# Mutating a helical minibinder against a MerR-type protein

A tyrosine stands on a loop of the target, an HTH merR-type domain-containing protein, where side chains from two helices of a 63-residue minibinder gather around it. No experiment is involved here: every structure and every outcome is computed.

Target sequence: MSPVGPARSQQRARWGIGQVLSELRTDFPDVSISKIRFLETEGLVEPERTQSGYRKFSRADVERLRYVLSAQRDQYLPLRVIREHLDAMDRGLDPPAAAGEPARAPQSRPDPEADMVDDDAPDRLRMSRLELLASSGLTDEQLTAFVGYGLLSPVAGTDHYDGTALRVATTLAAMAGYGLEPRHVRAYKTAAERQVGLIGQVAAPYRAQRGGDAQARAADVVRHLGQLSVQLHAALVDQGLAGMR

Starting binder: GLEELLEALKKAAEIASTEEVLLIIFKKIMRKYIKEGGGLDEGNPLVNEAYEMWVEIQKAKRQ

A model of the two together, with the target as the first chain:
Amino acid sequence: MSPVGPARSQQRARWGIGQVLSELRTDFPDVSISKIRFLETEGLVEPERTQSGYRKFSRADVERLRYVLSAQRDQYLPLRVIREHLDAMDRGLDPPAAAGEPARAPQSRPDPEADMVDDDAPDRLRMSRLELLASSGLTDEQLTAFVGYGLLSPVAGTDHYDGTALRVATTLAAMAGYGLEPRHVRAYKTAAERQVGLIGQVAAPYRAQRGGDAQARAADVVRHLGQLSVQLHAALVDQGLAGMR
Amino acid sequence: GLEELLEALKKAAEIASTEEVLLIIFKKIMRKYIKEGGGLDEGNPLVNEAYEMWVEIQKAKRQ
């Protein structure tokens, strides 16, 4: 449902709280009746009441609940701040996050791990060892071991780690939570090194070509083969995991 | 708990050398707290204090 420019619809409130819960659990599996009641108590939604006292929610009420739940989950906003945003929107003011542009909730589901997503921008992040430990979840002993196995290393010429190192460290910490020790995952580094070597062999003739575009063409080959290598690995893992059913 | 969350946030403010690093660490702390059943429980003063501390740190870093 688009969160912007409501097509005017004055639907009467007609959904009971059970129906609302069922609708919301598609995107918010842990939502409870207690949660919805609490949000009403805090003034974030105002459903109508029947003469018997049952709550009845409109479509607009359900959309309001989706906004609140998304803001808590994805932006870590306390209810007080969410209430201020909703009050501003009710008065026709823009929320702080998006002046003049609507949120595109239907096209992307909020993901608590969005701040961990790789970007295409040059990696300017630099983290000390302590910062990497605090951000990744690795213990000091684990980081020492992974550095020793070559799975993690500082940026050349520095004692600081970049964003790629943070992604590797965070993934290794998660794997360790399942009981995978550093020696169990060492093979991932070996495999990556072999793949990088193969890509380099394929790209070398492109760098040797004459013309002003030779380095750009070689870089494109490296990038594309890197992407294909990840796609192939994922497909092979999927193939093998399907056999475990 | 509450004391553990506040201590982690104070440590993050001391450790982080830049606003970018601080944001990364803050998000990890809050995500862990949510996953460990702390939740964004409604009216939880710990969540409000953490957010207010974050806002003040952001203001100081922007100076």

The tyrosine is Tyr76, met by binder Met30, Ile34 and Leu40. Binder helix 3 continues along target Pro78 to Arg80, while helix 2 also covers a second patch around target Leu125, Glu131 and Ser135. Residues numbered above 63 always belong to the target, and mutations are always in the binder.

Each mutant is built on the current lead, initially the starting design, and replaces it only if predicted to bind better.

## K28R

Given K28R, the mutant is expected to surpass the current lead in binding. Lys28, on helix 2, rests against target Ser135 and Ser136. Arginine keeps both and adds Ala134 and Gly137, so its broad guanidinium group probably covers this helix end more fully. K28R is carried forward.

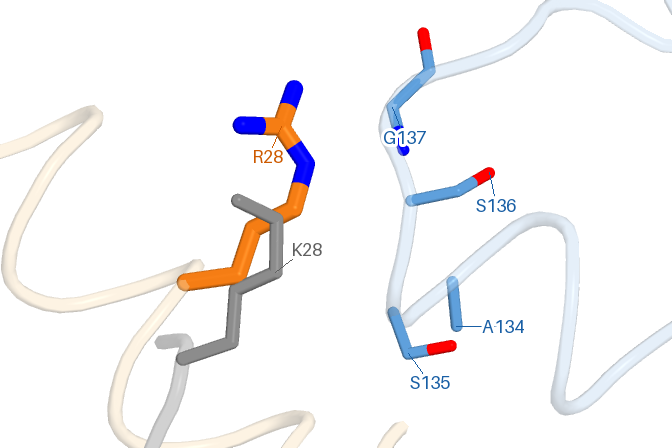
K28R beside target Ala134, Ser135, Ser136 and Gly137, with the old side chain gray, the new one orange and target residues blue. In every panel, a dashed line is a polar contact in that particular model; the text follows the consensus of the predictions, so the two can differ.

## N44L, N48V and W54R

With N44L, N48V and W54R, all on helix 3, predicted affinity is much higher. Asn44 has no steady partner, whereas leucine lies against target Gln72 and Tyr76. Position 48 still only skims the target, and position 54 loses a faint touch on Tyr76.

The pose also shifts: binder Leu23 gains Pro78 and Val81, Ile15 leaves Glu131, and Glu19 approaches the like-charged Glu84. Extra nonpolar burial is a plausible cause, though no single mutation can be credited. This mutant becomes the current lead.

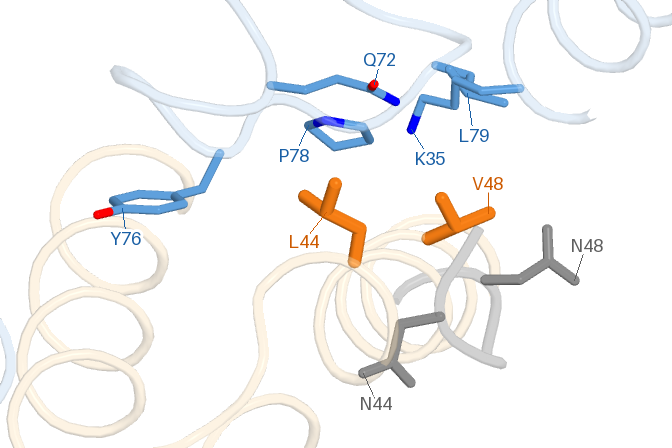
N44L and N48V near target Gln72, Tyr76, Pro78 and Leu79, with the old binder laid onto the new pose.

## K27E, E52L and V55T

Under K27E, E52L and V55T, predicted binding drops sharply. In the current lead, Lys27 of helix 2 hydrogen-bonds to target Gln75 and leans on Tyr76. On helix 3, Glu52 forms a salt bridge with Arg80, which Val55 grazes. The mutant reverses one charge and removes another, but it yields no reliable pose from which to divide the blame.

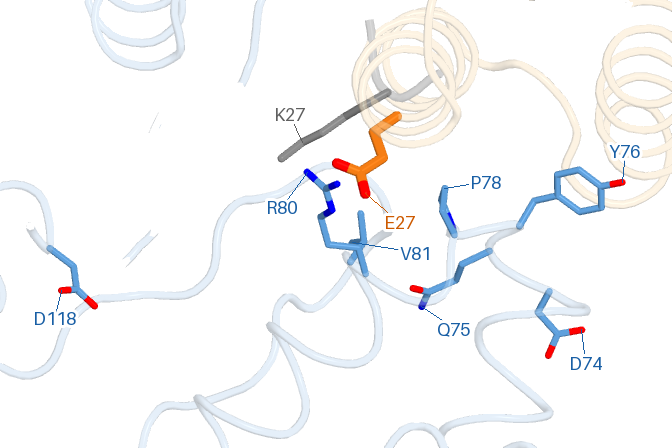
K27E with target Asp74, Gln75, Tyr76 and Asp118.

## I24A, R28M and I34N

For modelled binding, I24A, R28M and I34N are very harmful. These helix 2 positions span both patches: Ile24 meets target Leu125 and Leu166, Arg28 covers Ser135 to Gly137, and Ile34 meets Tyr76. No dependable binding mode emerges. Losing two hydrophobic isoleucines along with the guanidinium may remove too much support at once.

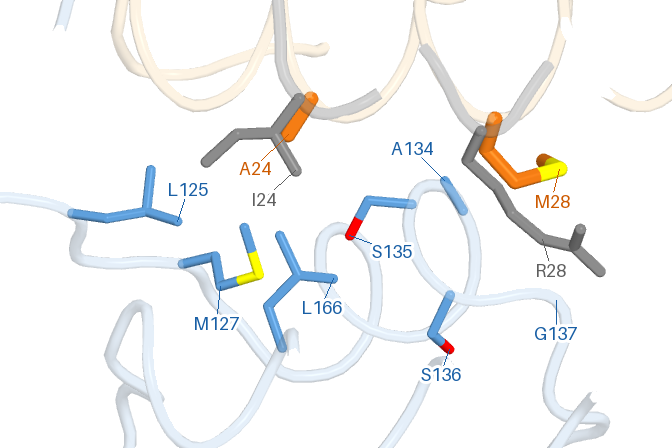
R28M and I24A near target Leu125, Ser135, Ser136, Gly137 and Leu166.

## L2D

L2D lowers predicted affinity steeply. Neither leucine nor aspartate at this helix 1 position holds a target contact, so local interactions do not explain the result. Farther away, binder Leu23 loses Pro78 and Val81, and Glu19 moves off Glu84, which hints at an indirect change in how the binder sits.

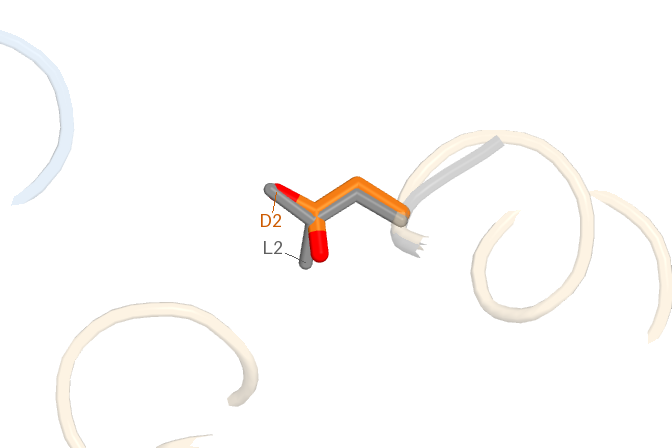
L2D, with the old binder laid onto the new pose and no target residue close enough to draw.

## V48N

Given V48N, which restores the starting residue, the mutant should bind better than the current lead. Valine only brushes target Pro78 and Leu79. Asparagine settles against Leu79 and hydrogen-bonds to its backbone, something a hydrocarbon side chain cannot do. Binder Phe26 also gains Pro78, while Ile34 leaves Tyr76.

V48N is kept. Evidently a successful group of mutations can include one that is better undone.

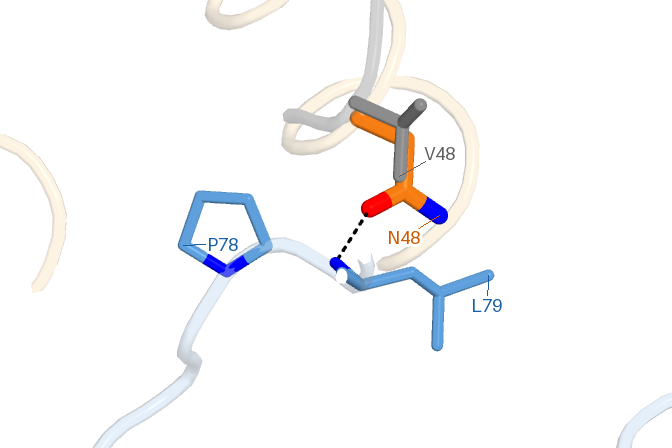
V48N beside target Pro78 and Leu79.

## I15E, K27A and V47L

With I15E, K27A and V47L, affinity appears about the same in the prediction. Position 15, on helix 1, trades target Leu130 for a glancing contact with Glu131, and Ala27 lacks the hydrogen bond to Gln75. Leu47, on helix 3, keeps Pro78 and adds Tyr76. Binder Ile34 regains Tyr76, while Leu23 and Asn48 lose some packing. Gains may offset losses, or these contacts may matter little. The current lead stays.

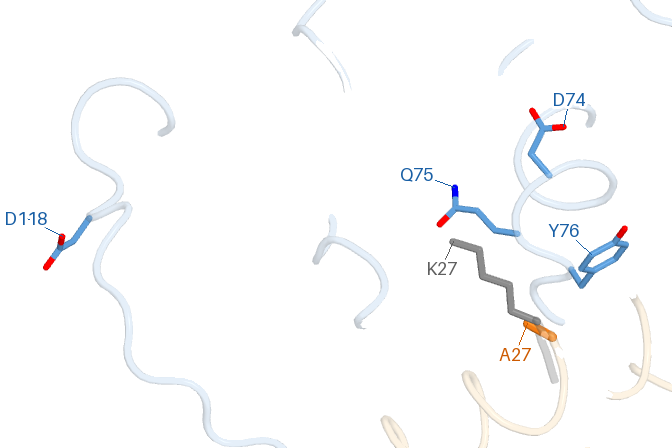
K27A near target Asp74, Gln75, Tyr76 and Asp118.

## I24L, I25V and R31I

With I24L, I25V and R31I on helix 2, computed binding goes down. Leu24 retains target Leu125 and Leu166 and adds Ala99, and Val25 still meets Ala134 and Ser135. Ile31 keeps Tyr76 but gives up arginine's salt bridge with Asp115. Either that loss or a poorer fit of the reshaped hydrophobic side chains could be responsible.

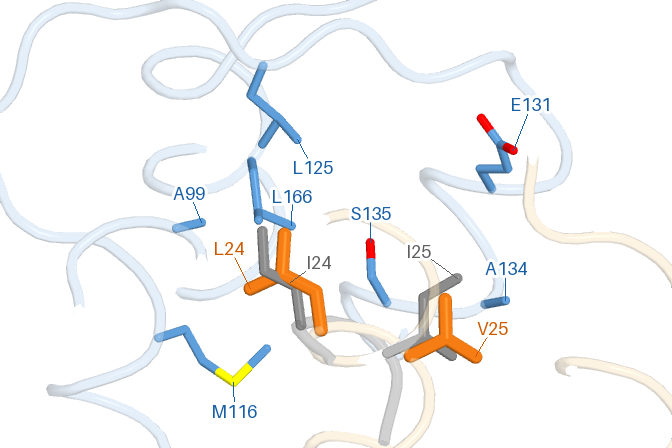
I24L and I25V among target Ala99, Leu125, Ala134, Ser135 and Leu166.

## E52Q

For predicted binding, E52Q is essentially inconsequential. Glutamine has glutamate's shape without its charge, and the salt bridge with target Arg80 fades to a light touch. The bridge seems to contribute little, as is common when water competes for both charges. Glu52 remains.

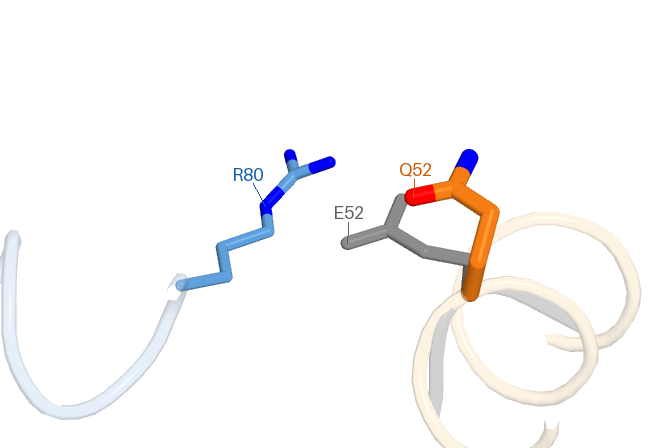
E52Q beside target Arg80.

## M30D

M30D cuts predicted affinity severely. Both side chains at this helix 2 position touch target Tyr76, but methionine offers the ring a flexible nonpolar surface, while aspartate brings a charge that is costly to shield from water. Binder Leu23 also loses Leu77 and Val81. A contact can persist even when its chemistry no longer suits the site.

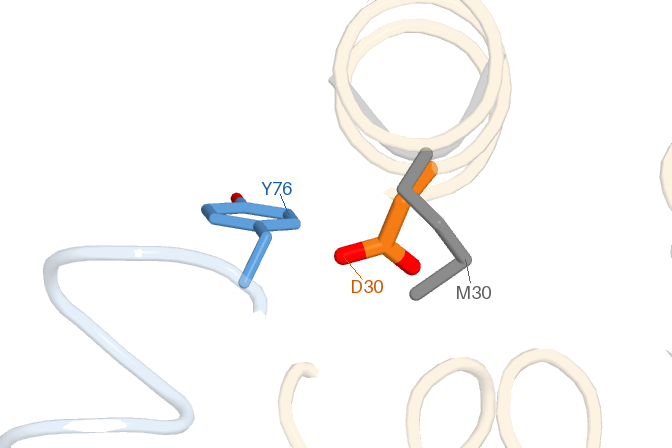
M30D against target Tyr76.

## A16H, V21H and E52W

Given A16H, V21H and E52W, the mutant is expected to fall far short of the current lead. His16, in the loop before helix 2, hydrogen-bonds to target Ser135. His21 exchanges valine's contacts with Met127 and Glu131 for Leu125 and Arg126, bonding to the latter's backbone. Trp52 lies against Arg80 without a salt bridge.

Meanwhile binder Ile15 loses Leu130, and Ile25 loses Ala134 and Ser135. The bulky rings may win their new contacts at the expense of more valuable packing.

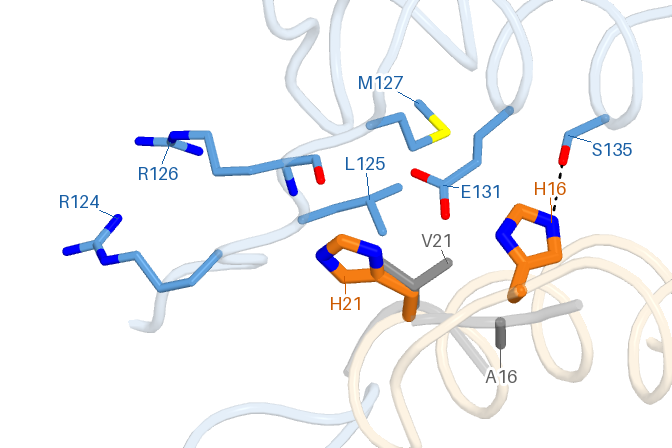
V21H and A16H near target Leu125, Arg126, Met127, Glu131 and Ser135.

## R31V

With R31V, modelled affinity seems unchanged. Valine keeps target Tyr76 and forfeits the Asp115 salt bridge, while binder Ile34 returns to the tyrosine. The bridge looks dispensable, which shifts suspicion in the earlier R31I combination toward I24L or I25V. Arg31 stays.

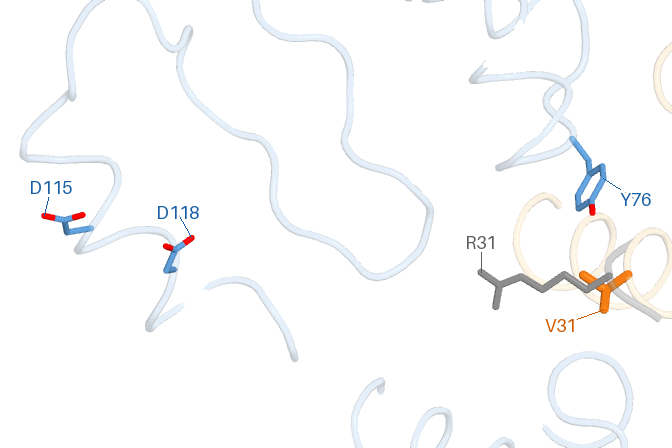
R31V with target Tyr76, Asp115 and Asp118.

## L2D, K32E and R54W

With L2D, K32E and R54W, one on each helix, predicted binding goes up. None of these positions holds a steady target contact before or after. Elsewhere, binder Ile15 gains Glu131 and Leu40 gains Gln72, while Val21 loses Met127 and Arg28 loses Ser135.

The contacts offer no clear explanation. L2D fares badly alone in an earlier lead, so its effect may depend on the surrounding sequence. All three mutations enter the current lead, restoring the original Trp54.

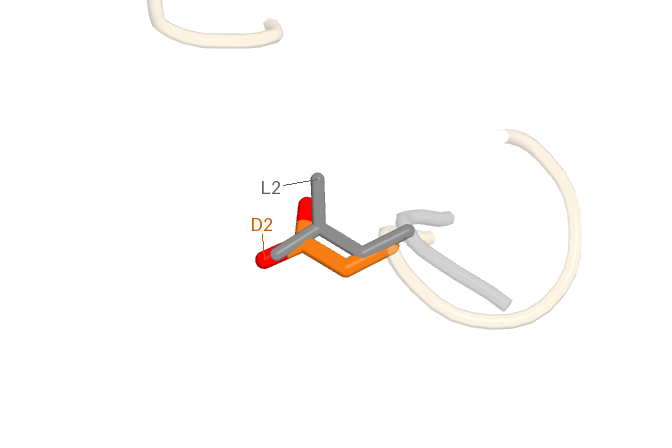
L2D, with no target residue near enough to be drawn.

## E20N, L23R and I25V

For computed binding, E20N, L23R and I25V on helix 2 are harmful. Asn20 only grazes target Ala99, Gly100 and Leu125, where glutamate rests against Leu125. Arg23 keeps Leu77 and reaches Ala99 but abandons Pro78 and Val81, a nonpolar surface that probably prefers leucine. Val25 retains its partners, although its presence in a second weakened mutant makes it a suspect too.

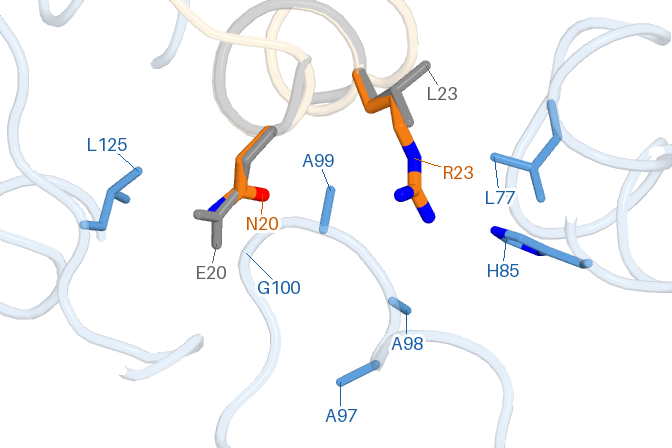
L23R and E20N near target Leu77, Ala99, Gly100 and Leu125.

## S17D, E19F and I25R

Together, S17D, E19F and I25R greatly lower predicted affinity. Ser17, in the loop before helix 2, hydrogen-bonds to target Glu131 through both backbone and side chain. Aspartate loses that hold, plausibly through charge repulsion, and Arg25 loses Ala134 and Ser135.

Phe19 removes the like-charge pairing with Glu84 and meets Val81 and Ala99, but the pose shifts and binder Ile15 and Glu20 lose their partners too. Any local benefit appears swamped by the loosening of the second patch.

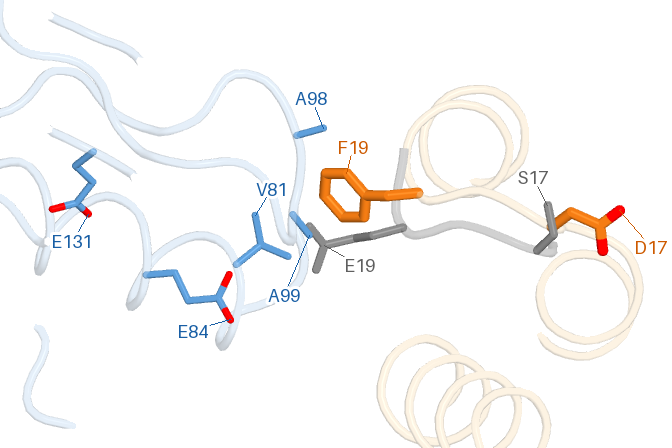
E19F and S17D with target Val81, Glu84, Ala99 and Glu131.

## N48L

Given N48L, the mutant is predicted to bind far more weakly than the current lead. Leucine touches target Pro78 but loses Leu79 and the backbone hydrogen bond. Binder Leu23 also leaves Val81, while Val21 regains Met127. Both valine and leucine trail asparagine here, suggesting that this position needs a polar group able to engage the backbone.

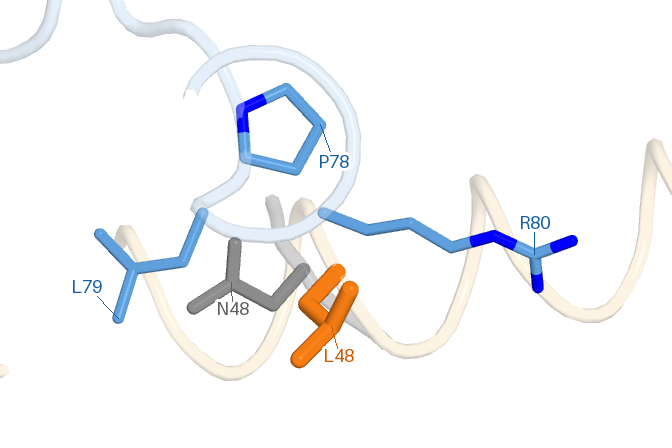
N48L beside target Pro78, Leu79 and Arg80.

## F26V

With F26V, predicted affinity looks about the same. Phe26, on helix 2, lies against target Pro78, whereas the smaller valine only brushes Tyr76. Binder Val21 regains Met127. The ring appears optional, perhaps because other binder residues also cover the proline. Phe26 is retained.

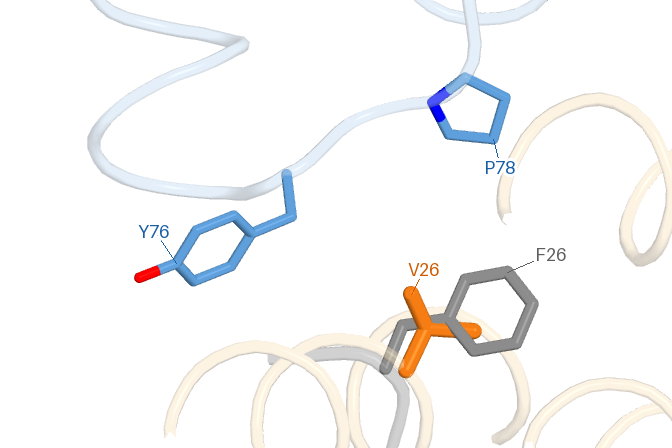
F26V near target Tyr76 and Pro78.

## The resulting design

The best design overall is the lead produced by L2D, K32E and R54W. With positions 48 and 54 reverted, it differs from the start by L2D, K28R, K32E and N44L. Its interface is modelled with confidence, and it is predicted to bind far better than the starting design.

Final binder: GDEELLEALKKAAEIASTEEVLLIIFKRIMREYIKEGGGLDEGLPLVNEAYEMWVEIQKAKRQ

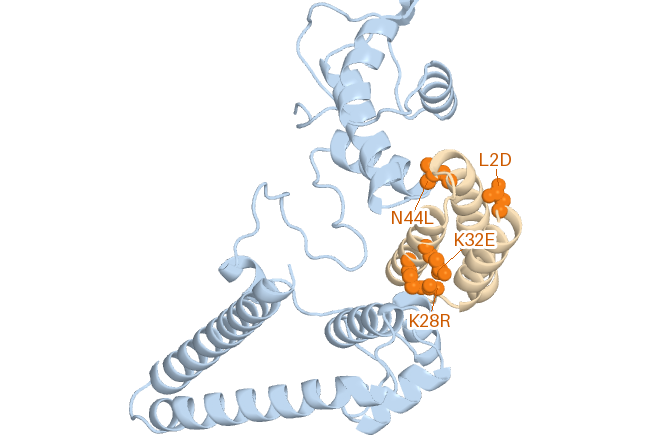
The whole final complex, with the target pale blue, the binder pale orange and side chains that differ from the start as orange spheres.

## What this target wants from a binder

The predictions favor nonpolar cover over the target stretch from Tyr76 to Val81, supplied by binder Leu23, Met30, Leu40, Leu44, Val47 and Tyr51. Within it, they favor asparagine at position 48, bonded to the Leu79 backbone. At the second patch they favor arginine at 28 and, on the less direct evidence of combined mutations, serine at 17 facing Glu131, compact valine at 21 and isoleucines at 24 and 25.

The salt bridges from positions 31 and 52 and the ring at 26 each seem expendable. The predictions argue against aspartate at 30 and aliphatic side chains at 48, and more tentatively against charges at 17, 23 or 25 and bulky rings at 16 and 21. They also favor checking distant positions such as 2 in each new sequence, since a residue that never touches the target can still change the computed outcome.